# Minibinder design review: a PIN domain-containing protein

The target is a PIN domain-containing protein from the DPANN group.

Target sequence: MDFVIDANILFAALIKNSTTSALLFNQNLNLFAPEFILEEFMKYHEVILHKTNRTKDELSSIINLLHQIITIVPQEEYQQFIEKAKSICPDEKDEMYFALALKLNFAVWSNDRKLKEQEEIKVLNTKEVLERLP

Starting binder: SRRARIRSVLRRVLERHGITEEEAEAERREERERPPTPREELAAIIFGLEVEDLVAFRGHGDAYNEYLLELAQ

The two are predicted to dock like this:
Amino acid sequence: MDFVIDANILFAALIKNSTTSALLFNQNLNLFAPEFILEEFMKYHEVILHKTNRTKDELSSIINLLHQIITIVPQEEYQQFIEKAKSICPDEKDEMYFALALKLNFAVWSNDRKLKEQEEIKVLNTKEVLERLP
Amino acid sequence: SRRARIRSVLRRVLERHGITEEEAEAERREERERPPTPREELAAIIFGLEVEDLVAFRGHGDAYNEYLLELAQ
């Protein structure tokens, strides 16, 4: 199963072991994120360090591994879909994730209920993703 | 113990799929010689495990997934 993940899914998975963490590493899921997610990560990396009590070197190692298990899609690949994403996305901060989802024709994995307030992109929360596993 | 829990999960999943311990051990022996994958390394970091604990599940992705979900509960 193929999903575009939002930044909060990624951050939740990194902060502690959880259902979100277990699903992030689930071998039946193929996970995609827009390059934009790296900008969001930079905004929140200090919070991640504080909440996990990890060093900067440890977080850097985590980021390097993430690049190898999540497909980070360059902005030029989804840039053409940004205007349509702006017109349908209920939350301005998530427009880039919608743009990638339009490009790839994948569902979005997010716990933000506002993203379900449109019908063009299927949005699944963590429970719904878990329920779809074999 | 952690190793006992890993063995229990693996045995349960193998029995569910009708795989004998001999078949699984032969496959695991070859798999154990490969270096850790990025997925195994990162999961070990996040869950506070040894990478070797996750390597034990190679070839048995259902057991791997079930183990991580059980730890998360």

All structures here are predicted, and every verdict on binding is computed from them rather than measured.

## The contact faces of helices 3 and 5

Step 1 changes the binder's P to L at position 38 and I to Y at position 46, both in helix 3. P38 touches target Q68, and I46 rests against target L14 and F25. The pair scores far below the starting design, which remains the baseline. The variant cannot be placed reliably on the target. Tyrosine may be too bulky here, but neither change is tested alone.

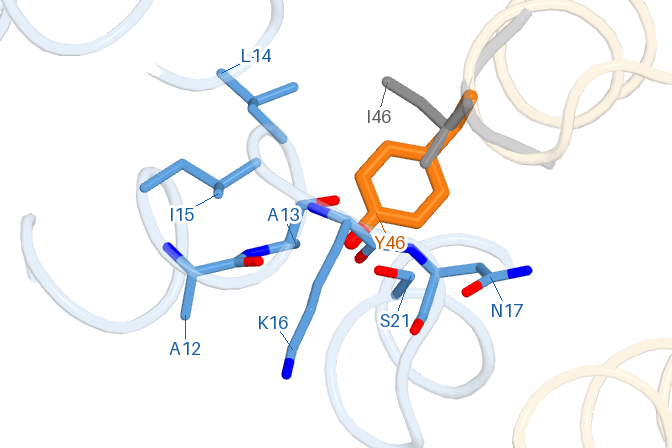
I to Y at position 46, overlaid on the earlier design's pose near target A13, L14 and N17, with the old side chain gray, the new one orange and target residues blue. In every panel, a dashed line is a polar contact in that particular model; some don't hold up in repeat predictions, and the text doesn't count them.

Step 2 combines P to I at position 38 with L to I at position 69, in helix 5. The proline meets target Q68, and the leucine meets target A22 and L130. Together they are predicted to weaken binding and are dropped. Binder I38 adds target L65 and I69 to its neighbours, while binder I69 loses target A22. Losses along helix 5 may outweigh the added contact.

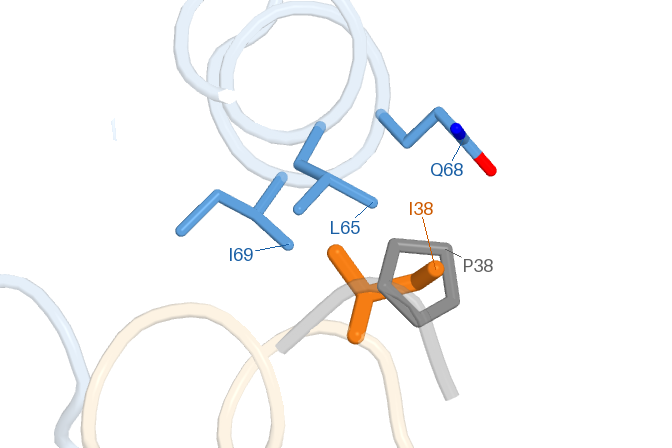
P to I at position 38, beside target L65, Q68 and I69.

Step 3 changes Y to W at position 64 in helix 5, where the tyrosine lies against target Q27. This is predicted to strengthen binding, and W64 enters the baseline. The tryptophan keeps Q27, reaches target F25 and hydrogen-bonds to its backbone. Binder L68 also gains contact with F25, and binder R39 trades its F25 packing for a hydrogen bond to that backbone. The indole probably helps by offering both a broad surface and an NH donor.

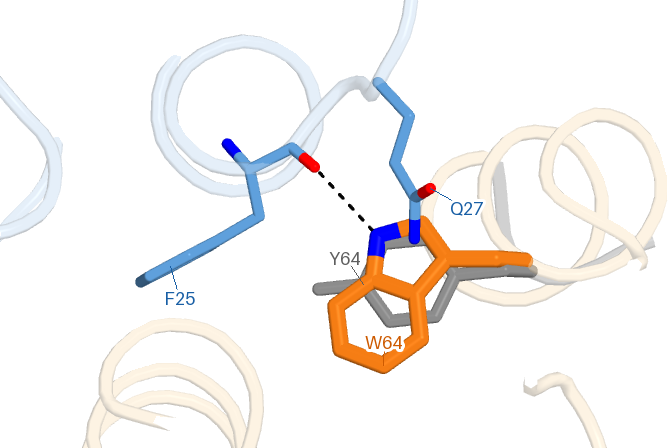
Y to W at position 64, with target F25 and Q27.

Step 4 changes L to A at position 42, where the helix 3 leucine sits among target F25, I62, L65, L66 and I69. The variant scores about level with the baseline, so L42 stays. Alanine reaches only F25 and L65, while binder I46 picks up target I62. That may partly compensate, but the leucine appears less essential than its many neighbours suggest.

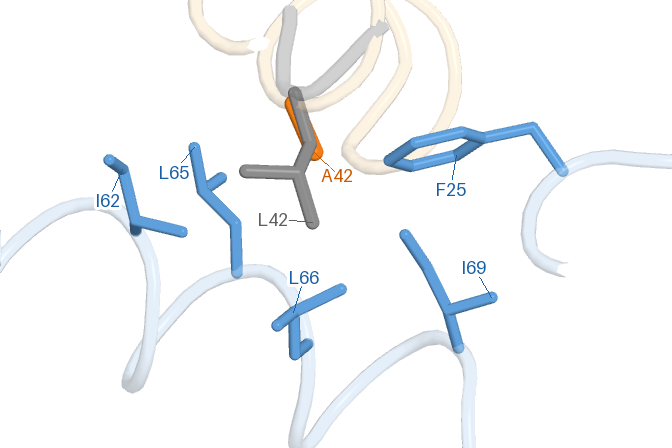
L to A at position 42, among target F25, I62, L65, L66 and I69.

Step 5 makes two helix 5 changes, N to S at position 65 and L to I at position 69. N65 hydrogen-bonds to target N26 and the backbone of Q27, and L69 touches target A22 and L130. The result falls far below the baseline. Serine keeps only the N26 bond, isoleucine loses L130, and binder W64 loses its bond to target F25. The helix seems less well anchored, though the blame cannot be divided.

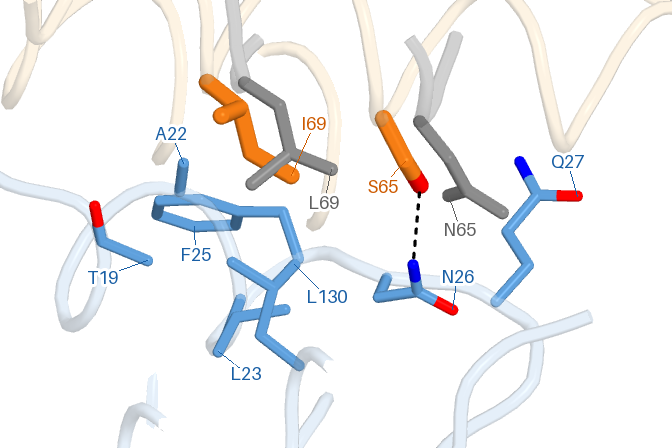
N to S at position 65 and L to I at position 69, near target A22, N26, Q27 and L130.

Step 6 changes A to D at position 43 and F to Y at position 47, in helix 3. A43 touches target F25, and F47 lies against target N17, S21, A22 and F25. Predicted binding weakens sharply, and no dependable bound arrangement emerges. Both changes bring polar groups toward the F25 ring, where the cost of shedding water could make either harmful.

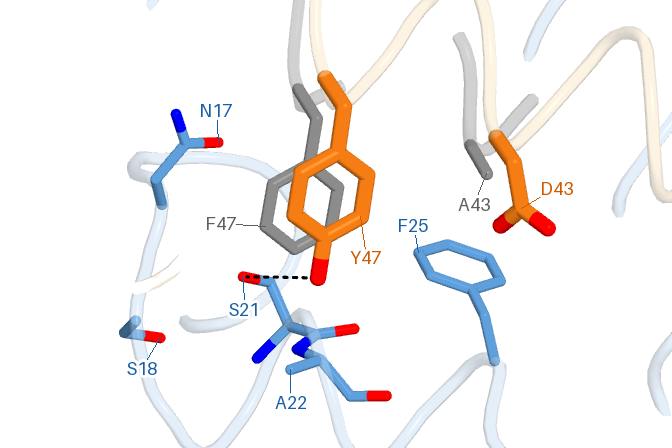
F to Y at position 47 and A to D at position 43, with target N17, S21, A22 and F25.

Step 7 pairs L to G at position 42 with I to H at position 46. L42 covers the hydrophobic patch around target F25 and L65, and I46 touches target L14 and F25. This variant scores below the baseline. Glycine only grazes the patch, whereas histidine keeps the isoleucine's partners, adds target S21 and hydrogen-bonds to target N17 and the A13 backbone. Those bonds may not repay the burial of a polar ring, or glycine may loosen the helix.

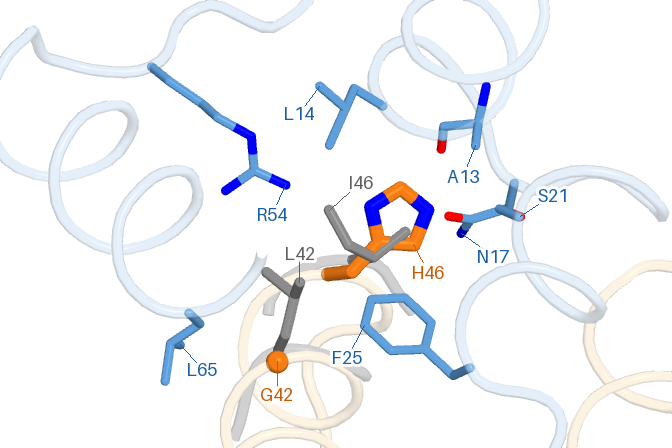
I to H at position 46 and L to G at position 42, near target A13, L14, N17, F25 and L65.

Step 8 changes L to I at position 42, on that same patch, and N to R at position 65, the hydrogen-bonding partner of target N26 and Q27. The combination is predicted to weaken binding greatly. Isoleucine keeps every neighbour except target L66, while arginine touches N26 but makes neither bond. Since position 42 tolerates alanine, arginine is the likelier cause, although it is not isolated.

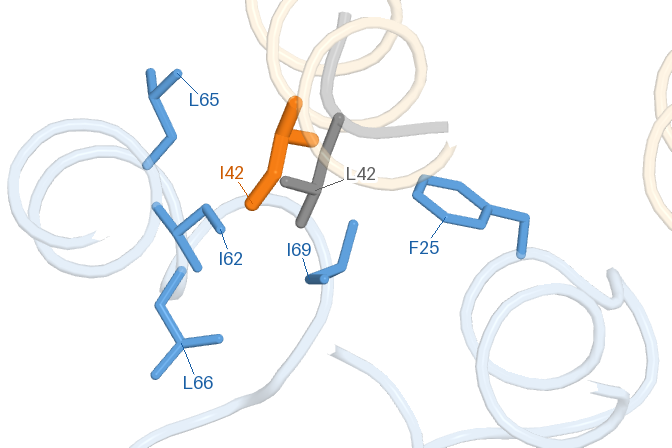
L to I at position 42, among target F25, I62, L65, L66 and I69.

## Around target F25, N26 and Q27

Step 9 changes L to K at position 68, a helix 5 residue resting on target A22 and F25. It scores far below the baseline. Lysine keeps both contacts and hydrogen-bonds to the F25 backbone, but binder W64 loses its hold on target F25 and Q27. A charge is probably costly in this nonpolar spot, and disturbing the tryptophan may add to the cost.

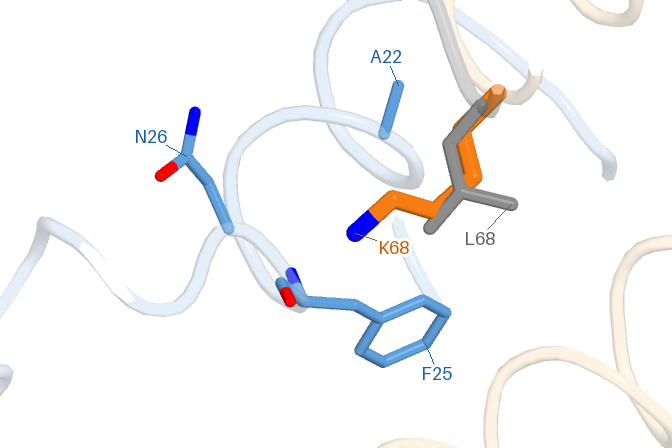
L to K at position 68, beside target A22, F25 and N26.

Step 10 changes N to E at position 65, replacing the amide that bonds to target N26 and the Q27 backbone. The change is predicted to weaken binding. Glutamate retains the Q27 bond but loses the one to N26, and binder W64 loses its bond to target F25. A longer, charged side chain that cannot donate a hydrogen bond seems a poorer match for this loop.

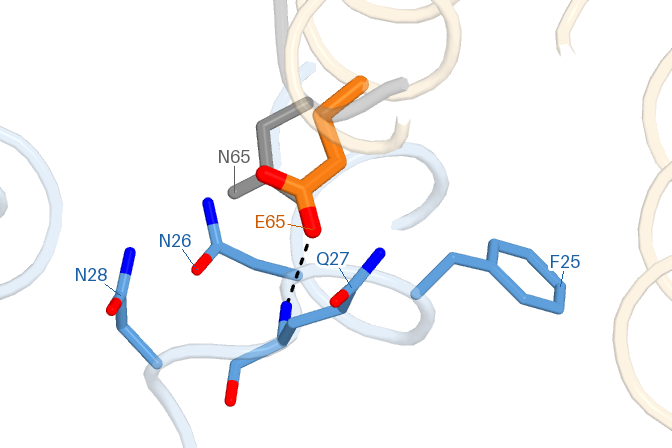
N to E at position 65, with target F25, N26, Q27 and N28.

Step 11 changes I to V at position 46, where the isoleucine contacts target L14 and F25. The variant scores above the baseline, and V46 is carried forward alongside W64. Valine keeps F25 and gives up L14, so the contacts do not explain the gain. Possibly a smaller nonpolar side chain lets helix 3 settle with less strain.

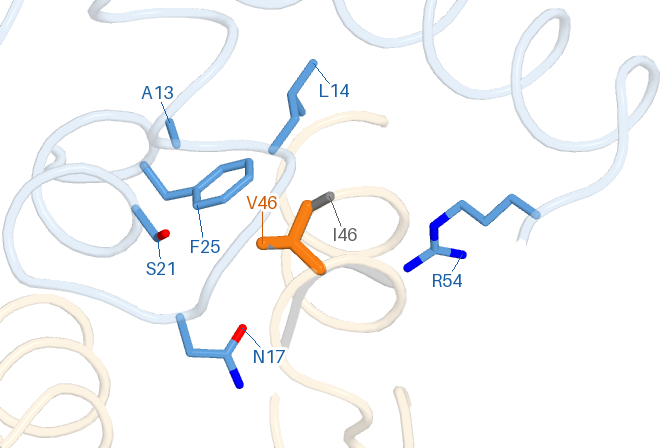
I to V at position 46, near target L14, N17, S21 and F25.

Step 12 changes N to L at position 65. In the current baseline, this asparagine hydrogen-bonds to target N26, N28 and the Q27 backbone. Leucine scores below it. The new side chain makes none of those bonds and leans on target A22 instead, while binder W64 loses its bond to target F25. Similar size evidently does not substitute for the polar amide.

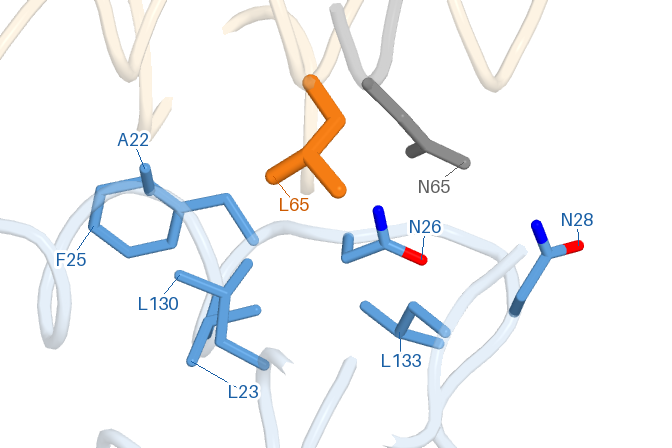
N to L at position 65, near target A22, F25, N26 and N28.

Step 13 changes L to E at position 68, where the leucine lies over target A22 and F25. A large loss of binding is predicted. Glutamate touches the same residues, so the contacts alone give no reason. With lysine also faring badly, the likely problem is partly burying a charge of either sign.

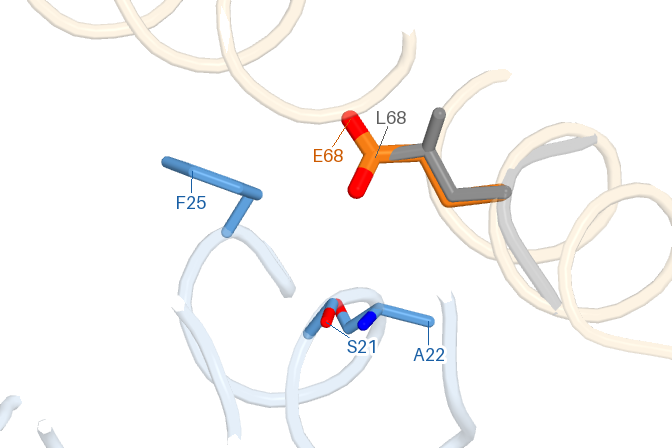
L to E at position 68, beside target S21, A22 and F25.

Step 14 changes A to K at position 43, whose methyl group touches target F25. This design scores far below the baseline. Lysine still meets F25, but binder E41 loses target L65 and binder L42 loses target L66, while new hydrogen bonds form to target R54 and the Q68 backbone. Helix 3 may be shifting to accommodate a long, charged side chain in a tight space.

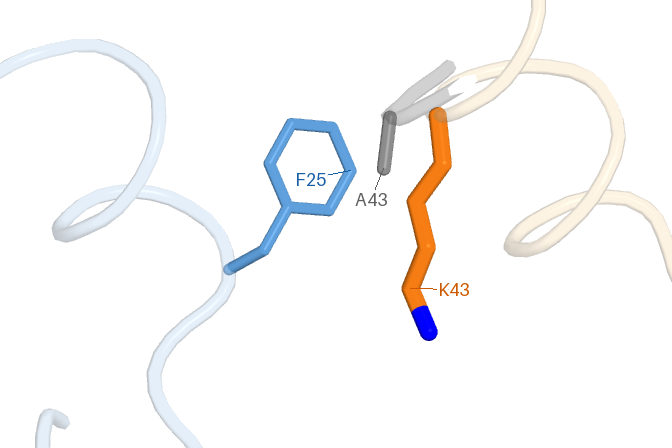
A to K at position 43, next to target F25.

## The rim near target Q27 and N28, and the scaffold behind it

Step 15 changes A to P at position 56, in helix 4, and G to P at position 61, at the start of helix 5. A56 has no consistent target contact, and G61 only brushes target Q27. The pair is predicted to strengthen binding, and both prolines join the baseline. P61 now rests against Q27, while P56 still has no regular partner. The added contact or a stiffer backbone could be responsible, and neither proline can be credited alone.

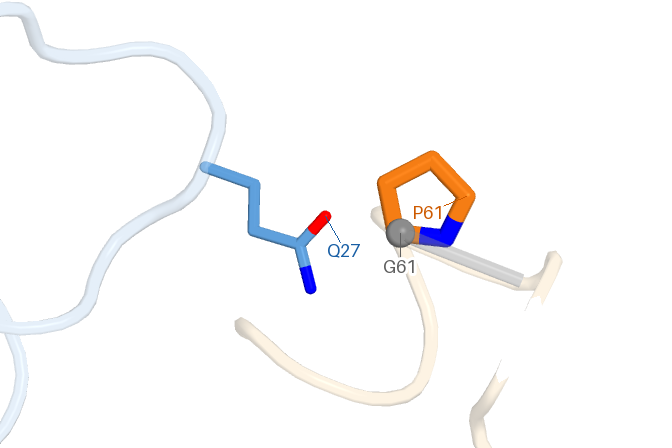
G to P at position 61, beside target Q27.

Step 16 changes R to E at position 7, in helix 1, and H to F at position 60, in a loop. Neither original residue makes lasting contact with the target. Predicted binding is essentially unchanged, and the baseline stands. The replacements do not engage the target either, which probably explains why even a charge reversal matters so little.

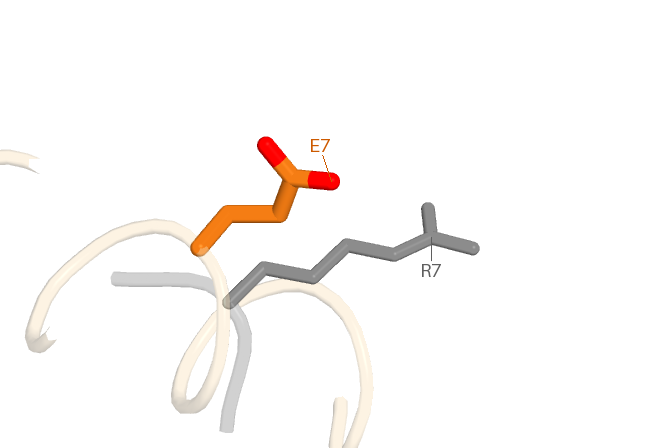
R to E at position 7, with the old binder overlaid on the new pose and no target residue near enough to draw.

Step 17 changes S to A at position 8, another helix 1 site off the interface. It scores about the same as the baseline and is not kept. Alanine likewise finds no target partner. It generally favors helices more than serine does, but any such benefit does not show here.

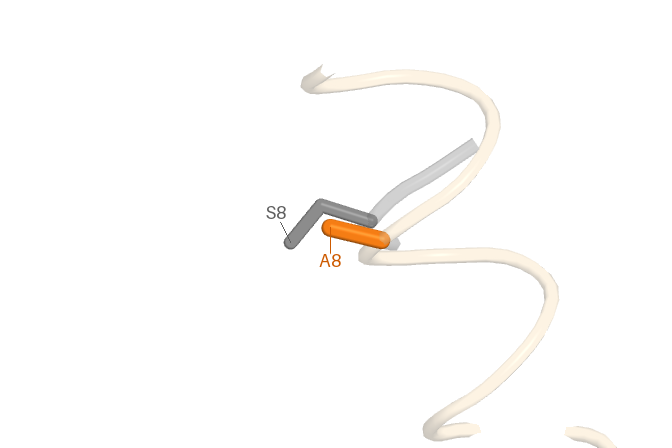
S to A at position 8, with no target residue close enough to show.

Step 18 changes N to T at position 65, where the asparagine bridges target N26 and the Q27 backbone. Weaker binding is predicted, so N65 stays. Threonine keeps the N26 hydrogen bond but loses the other, and binder P61 moves from target Q27 to N28. Like serine, it is probably too short to span both partners.

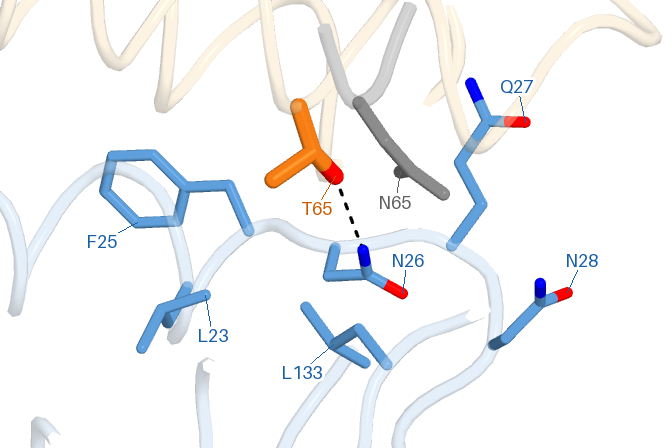
N to T at position 65, near target F25, N26, Q27 and N28.

Step 19 changes D to S at position 62, a helix 5 residue in marginal contact with target N28. The variant scores roughly even with the baseline, which keeps D62. Serine has no persistent target contact, suggesting that the aspartate's light touch contributes little.

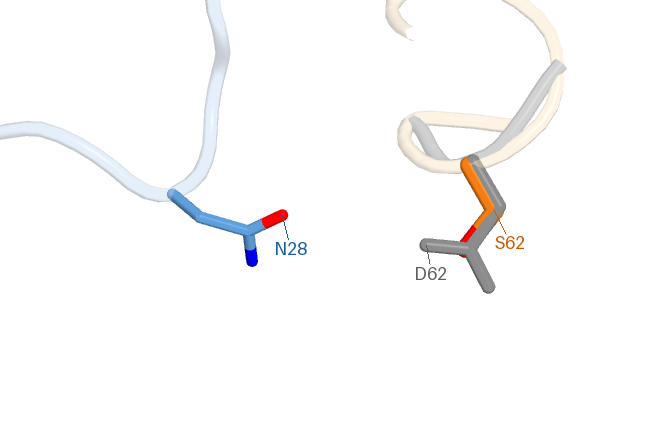
D to S at position 62, near target N28.

## The interface as a whole

The best design is the baseline set in step 15, which scores far above the start and has a confidently predicted interface. It carries I to V at position 46, A to P at position 56, G to P at position 61 and Y to W at position 64.

Final binder: SRRARIRSVLRRVLERHGITEEEAEAERREERERPPTPREELAAIVFGLEVEDLVPFRGHPDAWNEYLLELAQ

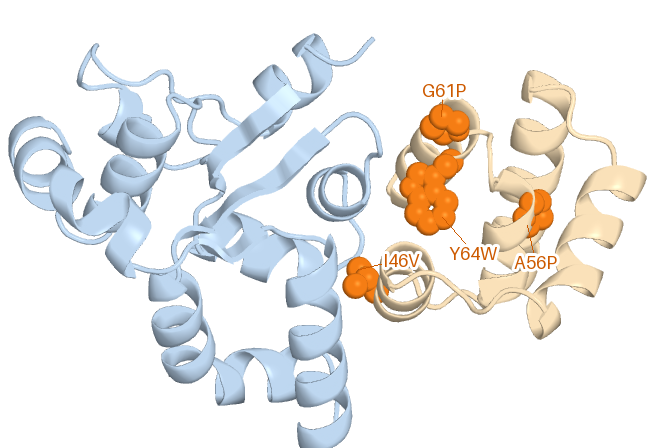
The whole final complex, with the target pale blue, the binder pale orange and side chains that differ from the start as orange spheres.

The predictions favor a binder that surrounds target F25 with nonpolar side chains from helices 3 and 5. On helix 3, that means small A43, compact V46 and aromatic F47, although position 47 is never varied alone. Binder L42 covers the adjoining hydrophobic patch, but alanine serves about as well. On helix 5, W64 supplies both ring contact and a hydrogen bond to the target F25 backbone, while L68 and L69 cover target A22.

At the target's N26 and Q27 loop, the predictions favor asparagine at binder position 65, the only residue tried that hydrogen-bonds to both. The prolines at positions 56 and 61 are favored as a pair, and the changes tried at positions 7, 8, 60 and 62 make little difference.

The clearest things to avoid are charge at binder positions 43 and 68 and replacement of N65. Large polar rings at position 46, leucine or isoleucine at 38 and isoleucine at 69 are also suspect, though seen only in paired changes. Extra contacts alone do not ensure stronger predicted binding, which appears to depend more on matching size and polarity to each site.